The starting design is a nanobody modelled against a DUF3887 domain-containing protein from Uliginosibacterium.

Target sequence: MRKWIALLALACLLGACTPPVNPDEAEHAVPAFHLAMIEGDFAGIYQRAAPALREAQAQAEFVAGLQKIRARLGEVRGAERMTTTVDGRRATLTYITAYANGAAREEFVIVQEEGQAPQLLRYRLLEPQIP

Starting nanobody: QVQLQESGGGLVQAGGSLRLSCAASGYTFSDAIAGWYRQAPGKEREFVAAITSDGGTAYADSVKGRFTISRDNAKNTVYLQMNSLKPEDTAVYYCAAFGQSDVLDSYWGQGTQVTVSS

Predicted starting complex, target first:
Amino acid sequence: MRKWIALLALACLLGACTPPVNPDEAEHAVPAFHLAMIEGDFAGIYQRAAPALREAQAQAEFVAGLQKIRARLGEVRGAERMTTTVDGRRATLTYITAYANGAAREEFVIVQEEGQAPQLLRYRLLEPQIP
Amino acid sequence: QVQLQESGGGLVQAGGSLRLSCAASGYTFSDAIAGWYRQAPGKEREFVAAITSDGGTAYADSVKGRFTISRDNAKNTVYLQMNSLKPEDTAVYYCAAFGQSDVLDSYWGQGTQVTVSS
């Protein structure tokens, strides 16, 4: 046990590692996303997202997708994290989200750089599918 | 046409158990999310449980540890096993199915009454 701690400490001192993102800290972006969905602040979700999301997709297209989801499913009533995968500074989180008029399986890819707030890198509605 | 038919409701004493069933026609539960919602008189309909196409489950906090959702793909049927029932569980229970054929379409059964006597 002490040798493992010493090995991790040595690697960090040499600047050879960046610790993986803590998914419990990164997941704070999910309640913020759902609150903004309730409030209809879809543009705010986009503007607070990671630069890579904004470079990959125009705001109008992103907002329209979220508006369609909100219009069909209604307000978020609760959510439960199902799976967590960590890859460096990224966390992939899947949720079952209860809406007023349905349930959904949602995927969030969150990036969090040291000293920064977590940011949405990708959102997908895994179920139900939207053509 | 999608049709969902709930069964298994009734009157039960507090502490008892019931198993609700939801059989589908024109819809394949194994391909989509299925769930149970309930509505008590004078209240909004509330989420109870859901099962995803890959078998993941989620529950409302008020029913965790007491209720279990499951699916039998061979029978195209979703179940809600309700144990340790409380008077607060009294409601009409609705089966729901989501998103199989059209954009975000929701399909709902007619509901089955569950009454838990104290």
């Amino acid at each position: 046990m002490r040798k493992w701690i010493a090995l991790l400490a040595l690697a960090c001192l040499l600047g050879a590692c960046t610790p993986p993102v803590n998914p419990d800290e990164a997941e704070h972006a999910v309640p913020a996303f759902h609150l903004a969905m309730i409030e209809g602040d879809f543009a705010g979700i986009y503007q607070r997202a990671a630069p890579a999301l904004r470079e990959a997709q125009a705001q109008a297209e992103f907002v329209a997708g979220l508006q369609k989801i909100r219009a069909r499913l209604g307000e978020v009533r609760g959510a439960e994290r199902m799976t967590t995968t960590v890859d460096g500074r990224r966390a992939t989180l899947t949720y079952i989200t209860a809406y007023a008029n349905g349930a959904a399986r949602e995927e969030f890819v969150i990036v969090q750089e040291e000293g920064q707030a977590p940011q949405l890198l990708r959102y997908r509605l895994l179920e139900p599918q939207i053509p | 046409q999608v049709q969902l038919q709930e069964s298994g409701g009734g009157l039960v004493q507090a502490g008892g158990s019931l198993r609700l069933s939801c059989a589908a026609s024109g819809y394949t539960f194994s391909d989509a999310i299925a769930g149970w919602y309930r509505q008590a008189p004078g209240k909004e309909r509330e989420f109870v449980a859901a099962i995803t196409s890959d078998g993941g489950t989620a529950y409302a906090d008020s029913v965790k540890g007491r209720f279990t959702i499951s699916r039998d793909n061979a029978k195209n049927t979703v179940y809600l096993q309700m144990n340790s029932l409380k008077p607060e569980d009294t409601a009409v229970y609705y089966c729901a199915a989501f998103g199989q054929s059209d954009v975000l379409d929701s399909y709902w059964g007619q509901g089955t009454q569950v009454t838990v006597s104290s």

Its CDR1 and CDR2 lie against the target's strands and E127, while CDR3 reaches target R72 on a helix. Framework residues Y37, R45 and W108 meet the target's Y99–G102 turn. Numbering is sequential along each chain, not by an antibody scheme. All structures and binding outcomes here are computed, not measured.

What does G56→E/A58→L/V103→Y/L104→V do? In CDR2, G56 grazes target M82 and I96, and A58 rests on target E80 and I96. V103 skims target R72 and P131, while L104 touches target R72, P128 and I130, its backbone hydrogen-bonding to that arginine.

The score is about level, and the starting design stays. E56 meets target M82 and L58 adds target T97 and A98, but Y103 finds no lasting partner. V104 keeps the backbone bond and leans on target P131, while binder I33 loses its backbone bond to target E127. Gains and losses may cancel.

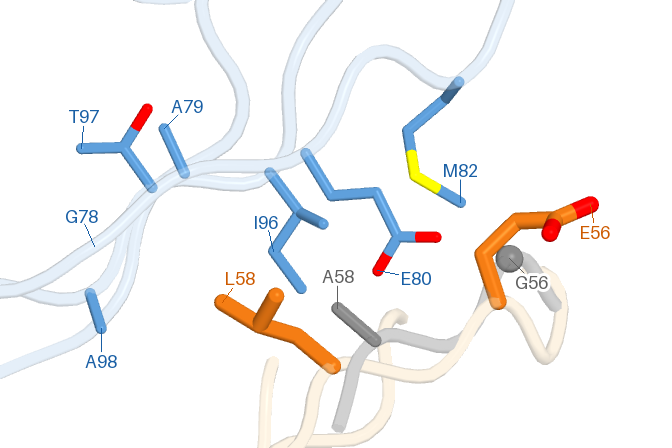
A58→L and G56→E beside target E80, M82 and I96, with old side chains gray, new ones orange and target residues blue. Here and below, any dashes link polar atoms that lie close in one sampled model; the discussion ignores those that don't recur across predictions.

How does T52→A fare, given that this CDR2 threonine lies against target I96 and R105?

It is inferior by the score, and the nanobody cannot be placed reliably. Alanine may leave too little side chain against the strands in this setting.

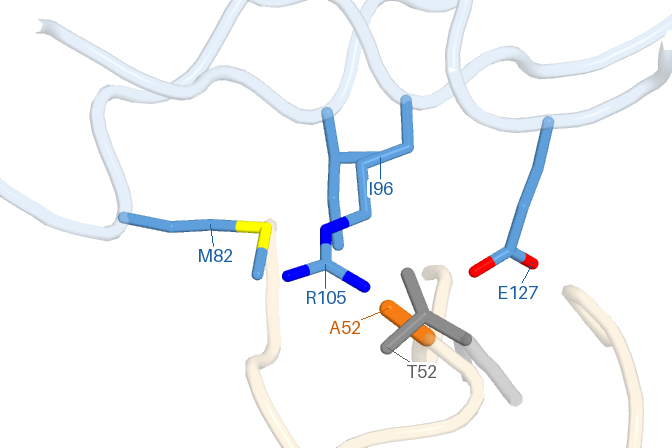
T52→A near target M82, I96 and R105.

What about F29→I/T52→A, which pairs that mutation with one at a CDR1 residue lacking any stable target contact?

By the model, this variant is less likely to bind than the start. Its placement is uncertain, and I29 does not rescue A52.

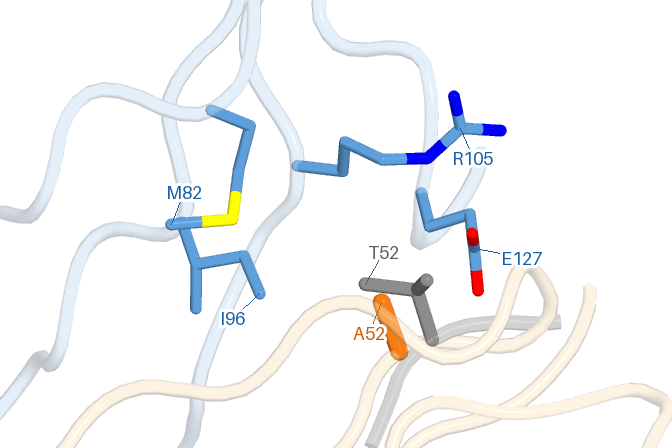
T52→A with target I96, R105 and E127.

What follows from T52→A/A58→V/Q100→Y/V103→T? T52 and A58 flank target I96; in CDR3, Q100 has no regular partner and V103 only brushes target R72 and P131.

Far superior by the score, this becomes the best design so far. V58 covers target G78, A79, E80 and I96, and Y100 lies on target L125 and E127. A52 retains target I96, and T103 grazes target K68 and R72. Added nonpolar contact at 58 and 100 plausibly helps, though no mutation can be credited alone.

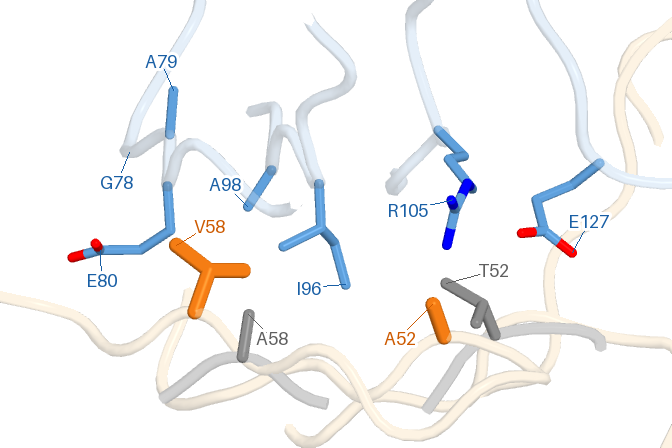
A58→V and T52→A beside target G78, A79, E80 and I96.

How does A50→Y/T103→Y compare? A50 in CDR2 lightly touches target I96 and A103, as T103 does target K68 and R72.

The model finds binding far less likely and offers no dependable pose. Since Y103 appeared earlier in a neutral variant, crowding by tyrosine at 50 is the likelier cause.

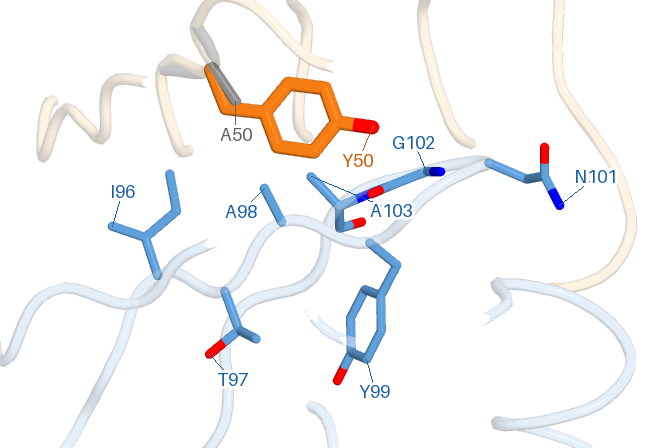
A50→Y laid onto the earlier design's pose, near target I96, A98 and A103.

What happens with I33→T, where the CDR1 isoleucine contacts target A103, A104 and E127?

The variant is superior by the score and is carried forward. T33 stays against the alanines and hydrogen-bonds to target E127, while binder A32 gains target P128. A small hydroxyl-bearing side chain seems to suit this partly polar spot, even though binder D54 loses its salt bridge to target R105.

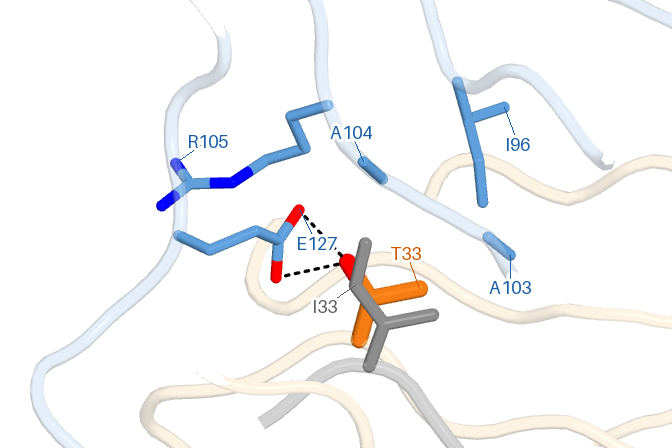
I33→T beside target A103, A104 and E127.

A52 now sits against target M82, I96 and R105. What does A52→E do?

It is far inferior by the score. E52 and binder D54 both form salt bridges with target R105, but T33 loses its hydrogen bond to target E127, and Y100 its backbone pairing with target P128. Fitting in the longer, charged side chain may disturb these neighboring bonds.

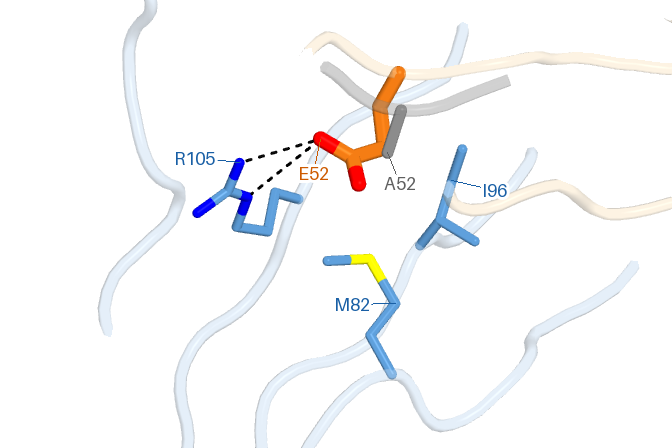
A52→E among target M82, I96 and R105.

Where does G26→V/G56→F/V58→S/Y107→F land? G26 in CDR1 skims target P131, and G56 target M82 and I96. V58 covers target G78–E80 and I96, and Y107 in CDR3 rests on target I130.

Binding is far less likely, by the model, and no trustworthy pose emerges. Losing valine's nonpolar surface or the glycines' flexibility could be responsible, but the effects cannot be separated.

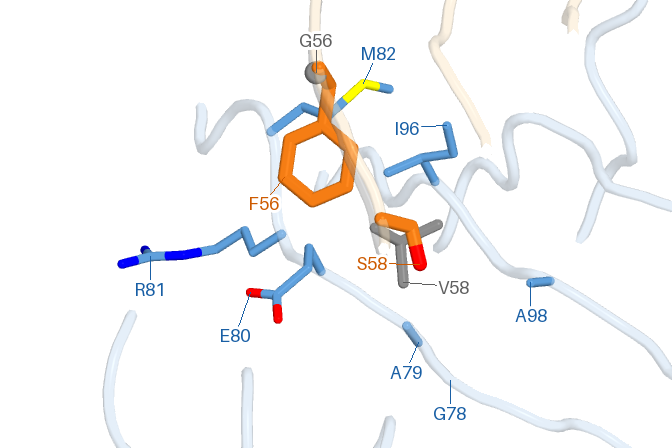
V58→S and G56→F laid onto the earlier design's pose, near target E80, M82 and I96.

What comes of T33→I/G99→S? T33 hydrogen-bonds to target E127, and G99 in CDR3 brushes target E127, P128 and I130.

The pair is inferior by the score. I33 keeps target A103 and A104 but lacks the hydrogen bond, S99 makes no lasting contact, and binder D102 comes near the like-charged target E127. This fits a useful role for threonine's hydroxyl, although S99 may contribute.

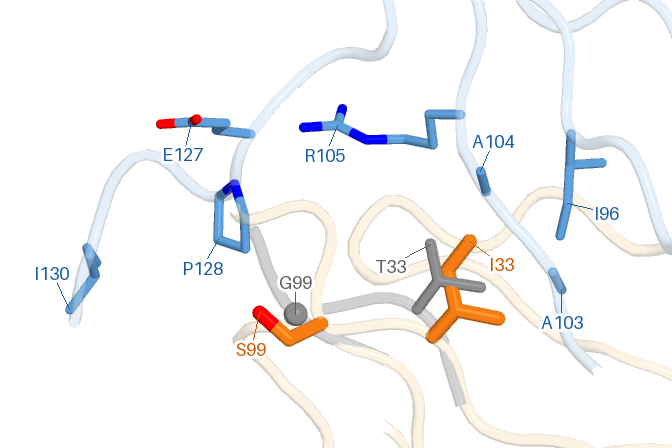
T33→I and G99→S near target A103, E127 and P128.

How does A52→T/G56→S/G99→S/Y100→E turn out? A52 contacts target M82, I96 and R105, and the glycines touch the target only faintly. Y100 lies on target E127 and pairs its backbone with target P128.

By the score it is far inferior, with no reliable placement. Repulsion between E100 and target E127 is conceivable, but nothing isolates it from the other mutations.

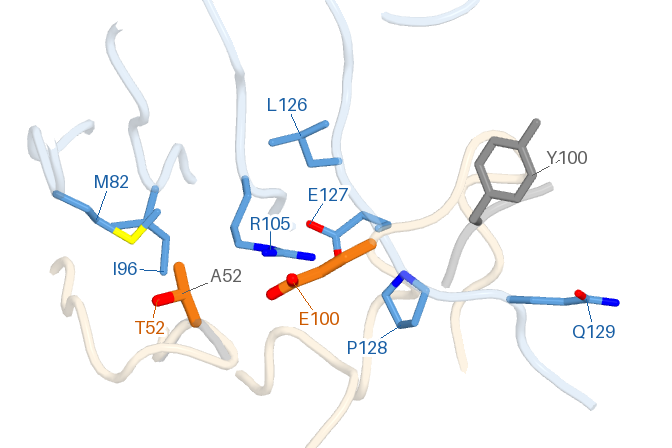
Y100→E and A52→T laid onto the earlier design's pose, near target I96, R105 and E127.

D102 in CDR3 hydrogen-bonds through its backbone to target K68. What is the effect of D102→F?

The model rates it less likely to bind. F102 keeps the same bond, so the contacts do not explain the drop.

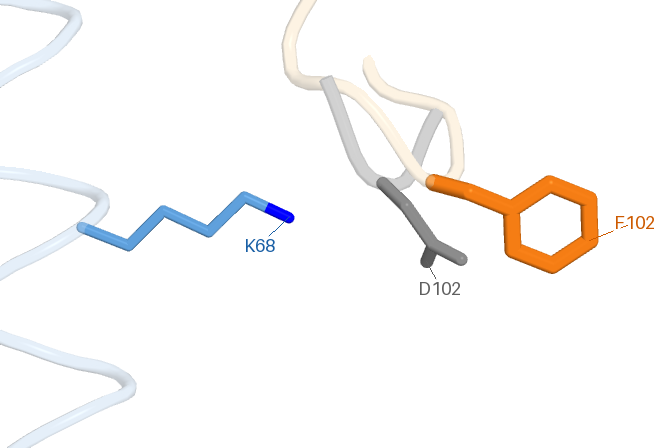
D102→F beside target K68.

What about T33→Y/Y107→M, with T33 on target A103 and A104 and bonded to target E127, and Y107 on target I130?

This variant is far inferior by the score, and the nanobody shifts. Y33 lies against target E127 but hydrogen-bonds to the backbone of target R105 instead. M107 and binder Y27 both lose target I130. A bulky ring at 33, the missing ring at 107, or both may unseat the binder.

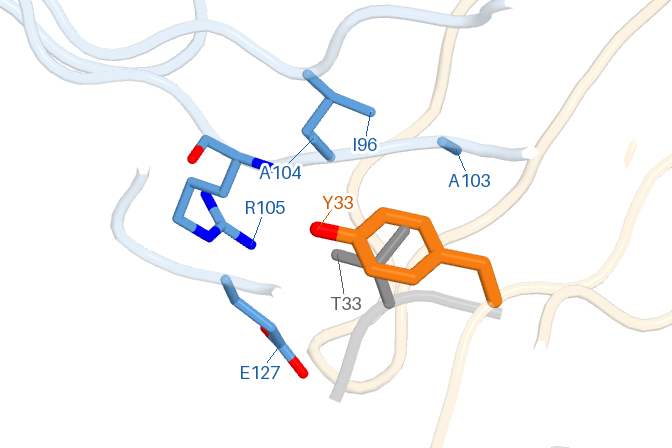
T33→Y with target A103, A104, R105 and E127.

How does Y100→D fare, replacing the ring on target E127 at a position whose backbone pairs with target P128?

It is about as likely to bind, by the model, and Y100 stays. D100 merely grazes target I130, while binder S101 takes up contact with target E127. The loop may compensate, so an acid here is not necessarily costly.

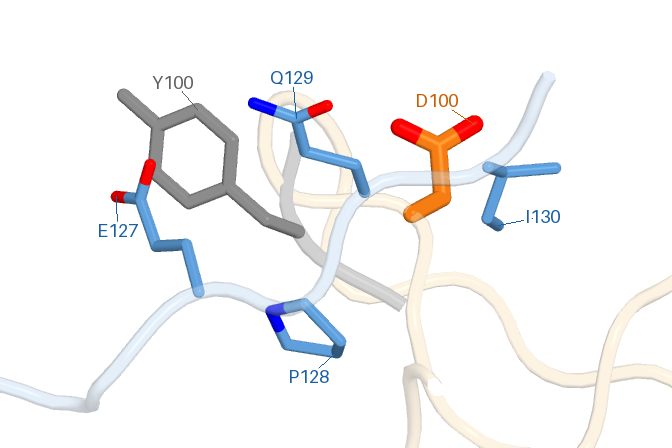
Y100→D near target E127, P128 and I130.

L104 in CDR3 now lies along target helix residues K68, I69 and R72. What does L104→P bring?

The score is essentially unchanged, and leucine is retained. P104 contacts target I69, R72 and L73 and makes a backbone bond to that arginine, as binder T103 loses its own. Proline apparently supplies comparable nonpolar contact.

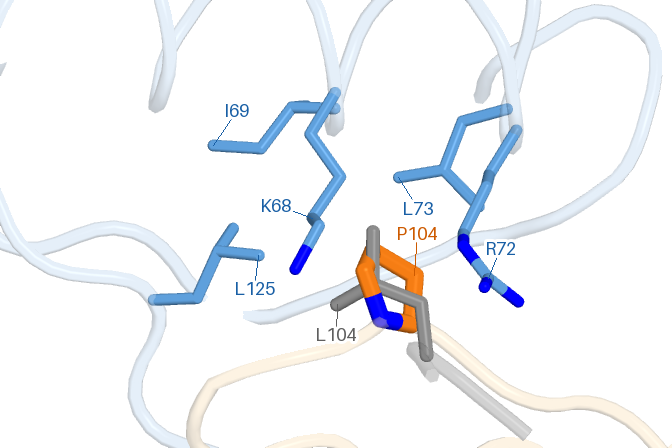
L104→P beside target K68, I69, R72 and L73.

What results from D54→E/T103→H, where D54 in CDR2 touches target M82 and T103's backbone bonds to target R72?

The variant is more likely to bind, by the model, and becomes the best design so far. E54 forms a salt bridge with target R105, and H103 keeps the backbone bond. New hydrogen bonds join binder D31, Y100 and D102 to target R105, I130 and Q129, respectively. Glutamate's longer reach may help, though its share cannot be separated from histidine's.

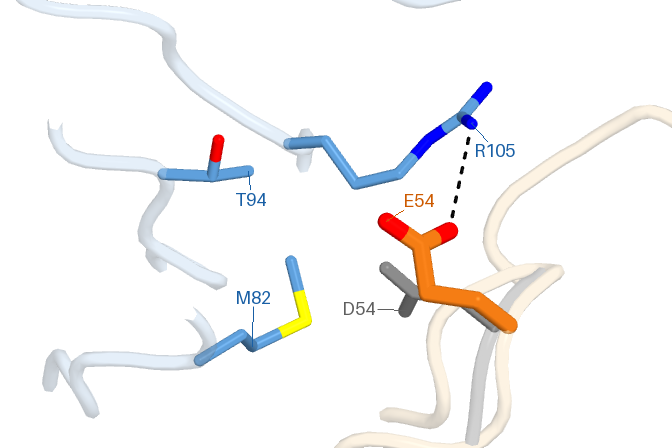
D54→E near target M82, T94 and R105.

In CDR3, F98 rests on target G102 and A103, and D105 forms a salt bridge with target R72. How does F98→Y/D105→R compare?

It proves far inferior by the score, and its pose is unresolved. Arginine probably repels target R72, and the added hydroxyl at 98 may fit poorly against the turn; neither is tested alone.

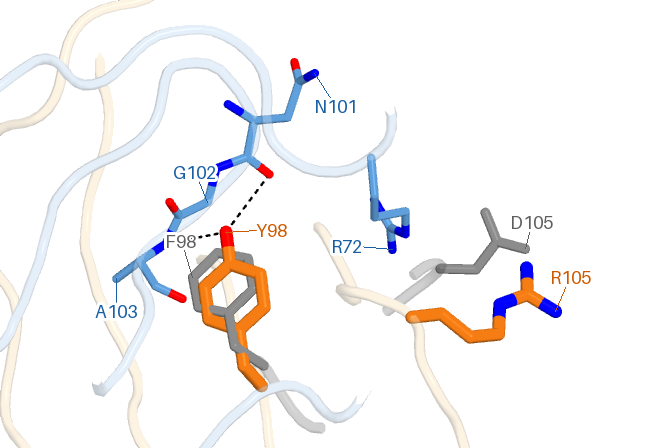
F98→Y and D105→R with target R72, G102 and A103.

What does L104→E do, given the leucine's contacts with target K68, I69, R72 and L73?

Binding becomes less likely, by the model. E104 keeps only a glancing touch on target R72. Despite its positive charges, this helix patch seems to prefer a nonpolar partner, consistent with proline being tolerated.

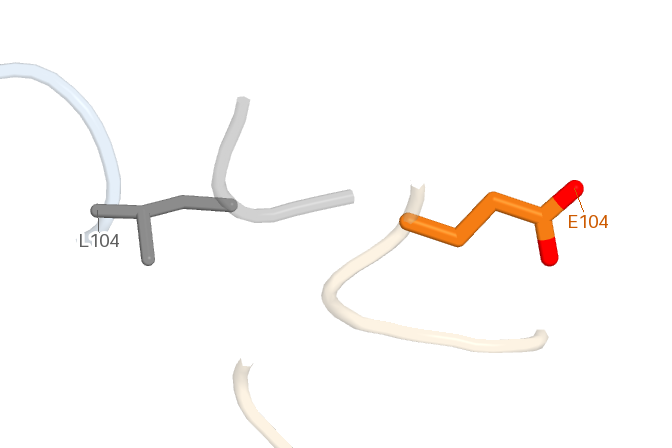
L104→E with the old binder laid onto the new pose and no target residue close enough to draw.

Y100 now touches target L73, L125 and E127, hydrogen-bonds to the backbone of target A103, and pairs backbones with target P128 and I130. What happens with Y100→W?

Tryptophan is inferior by the score. It contacts target I69, L125 and E127 and keeps the pairing with target P128, but the bonds to target A103 and I130 disappear. The larger ring, lacking a hydroxyl, may fit this loop arrangement less well, although aspartate's neutral result in an earlier design suggests tyrosine is not always needed.

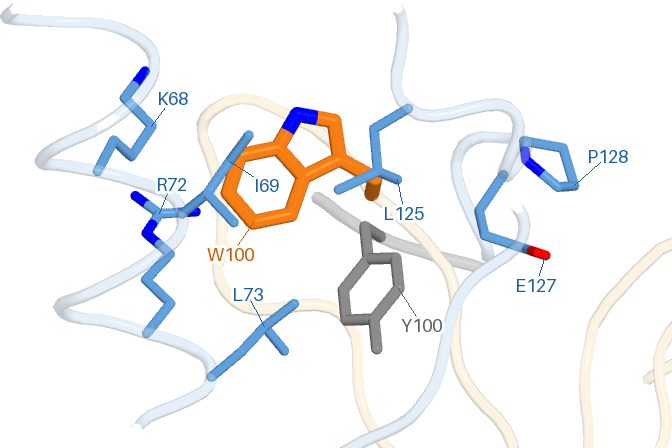
Y100→W among target I69, L73, L125, E127 and P128.

The best design overall carries I33→T/T52→A/D54→E/A58→V/Q100→Y/V103→H. It is far superior to the start by the score, and its interface is predicted with confidence.

Final sequence: QVQLQESGGGLVQAGGSLRLSCAASGYTFSDATAGWYRQAPGKEREFVAAIASEGGTVYADSVKGRFTISRDNAKNTVYLQMNSLKPEDTAVYYCAAFGYSDHLDSYWGQGTQVTVSS

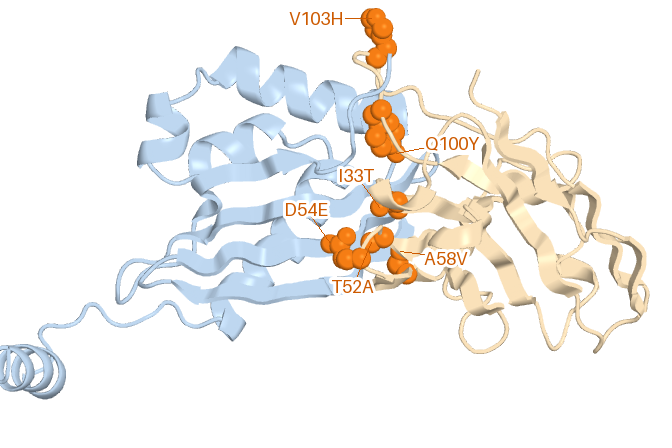
The final complex, with the target pale blue, the binder pale orange and side chains that differ from the start as orange spheres.

Along the target's strands, the predictions favor a small hydrogen-bond donor at binder position 33, facing target E127; threonine there is the only improvement traced to a single mutation. In combination, they also favor valine at 58 over target G78–E80 and I96, glutamate at 54 for target R105, and tyrosine at 100 beside target L125 and E127. Alanine at 52 depends on its companions, since alone it lowers predicted binding.

At the helix, the favored designs have a nonpolar residue at 104 and an acid at 105 opposite target R72, while position 103 bonds through its backbone. They also keep binder Y37, R45, F98 and W108 around the target's Y99–A103 turn, and Y107 on target I130.

The predictions argue against glutamate at binder positions 52 and 104, phenylalanine at 102 and tryptophan at 100. Less certainly, because they come with other mutations, tyrosine at 33, 50 or 98 and arginine at 105 are also disfavored. A new salt bridge appears worthwhile only when the surrounding hydrogen bonds survive it.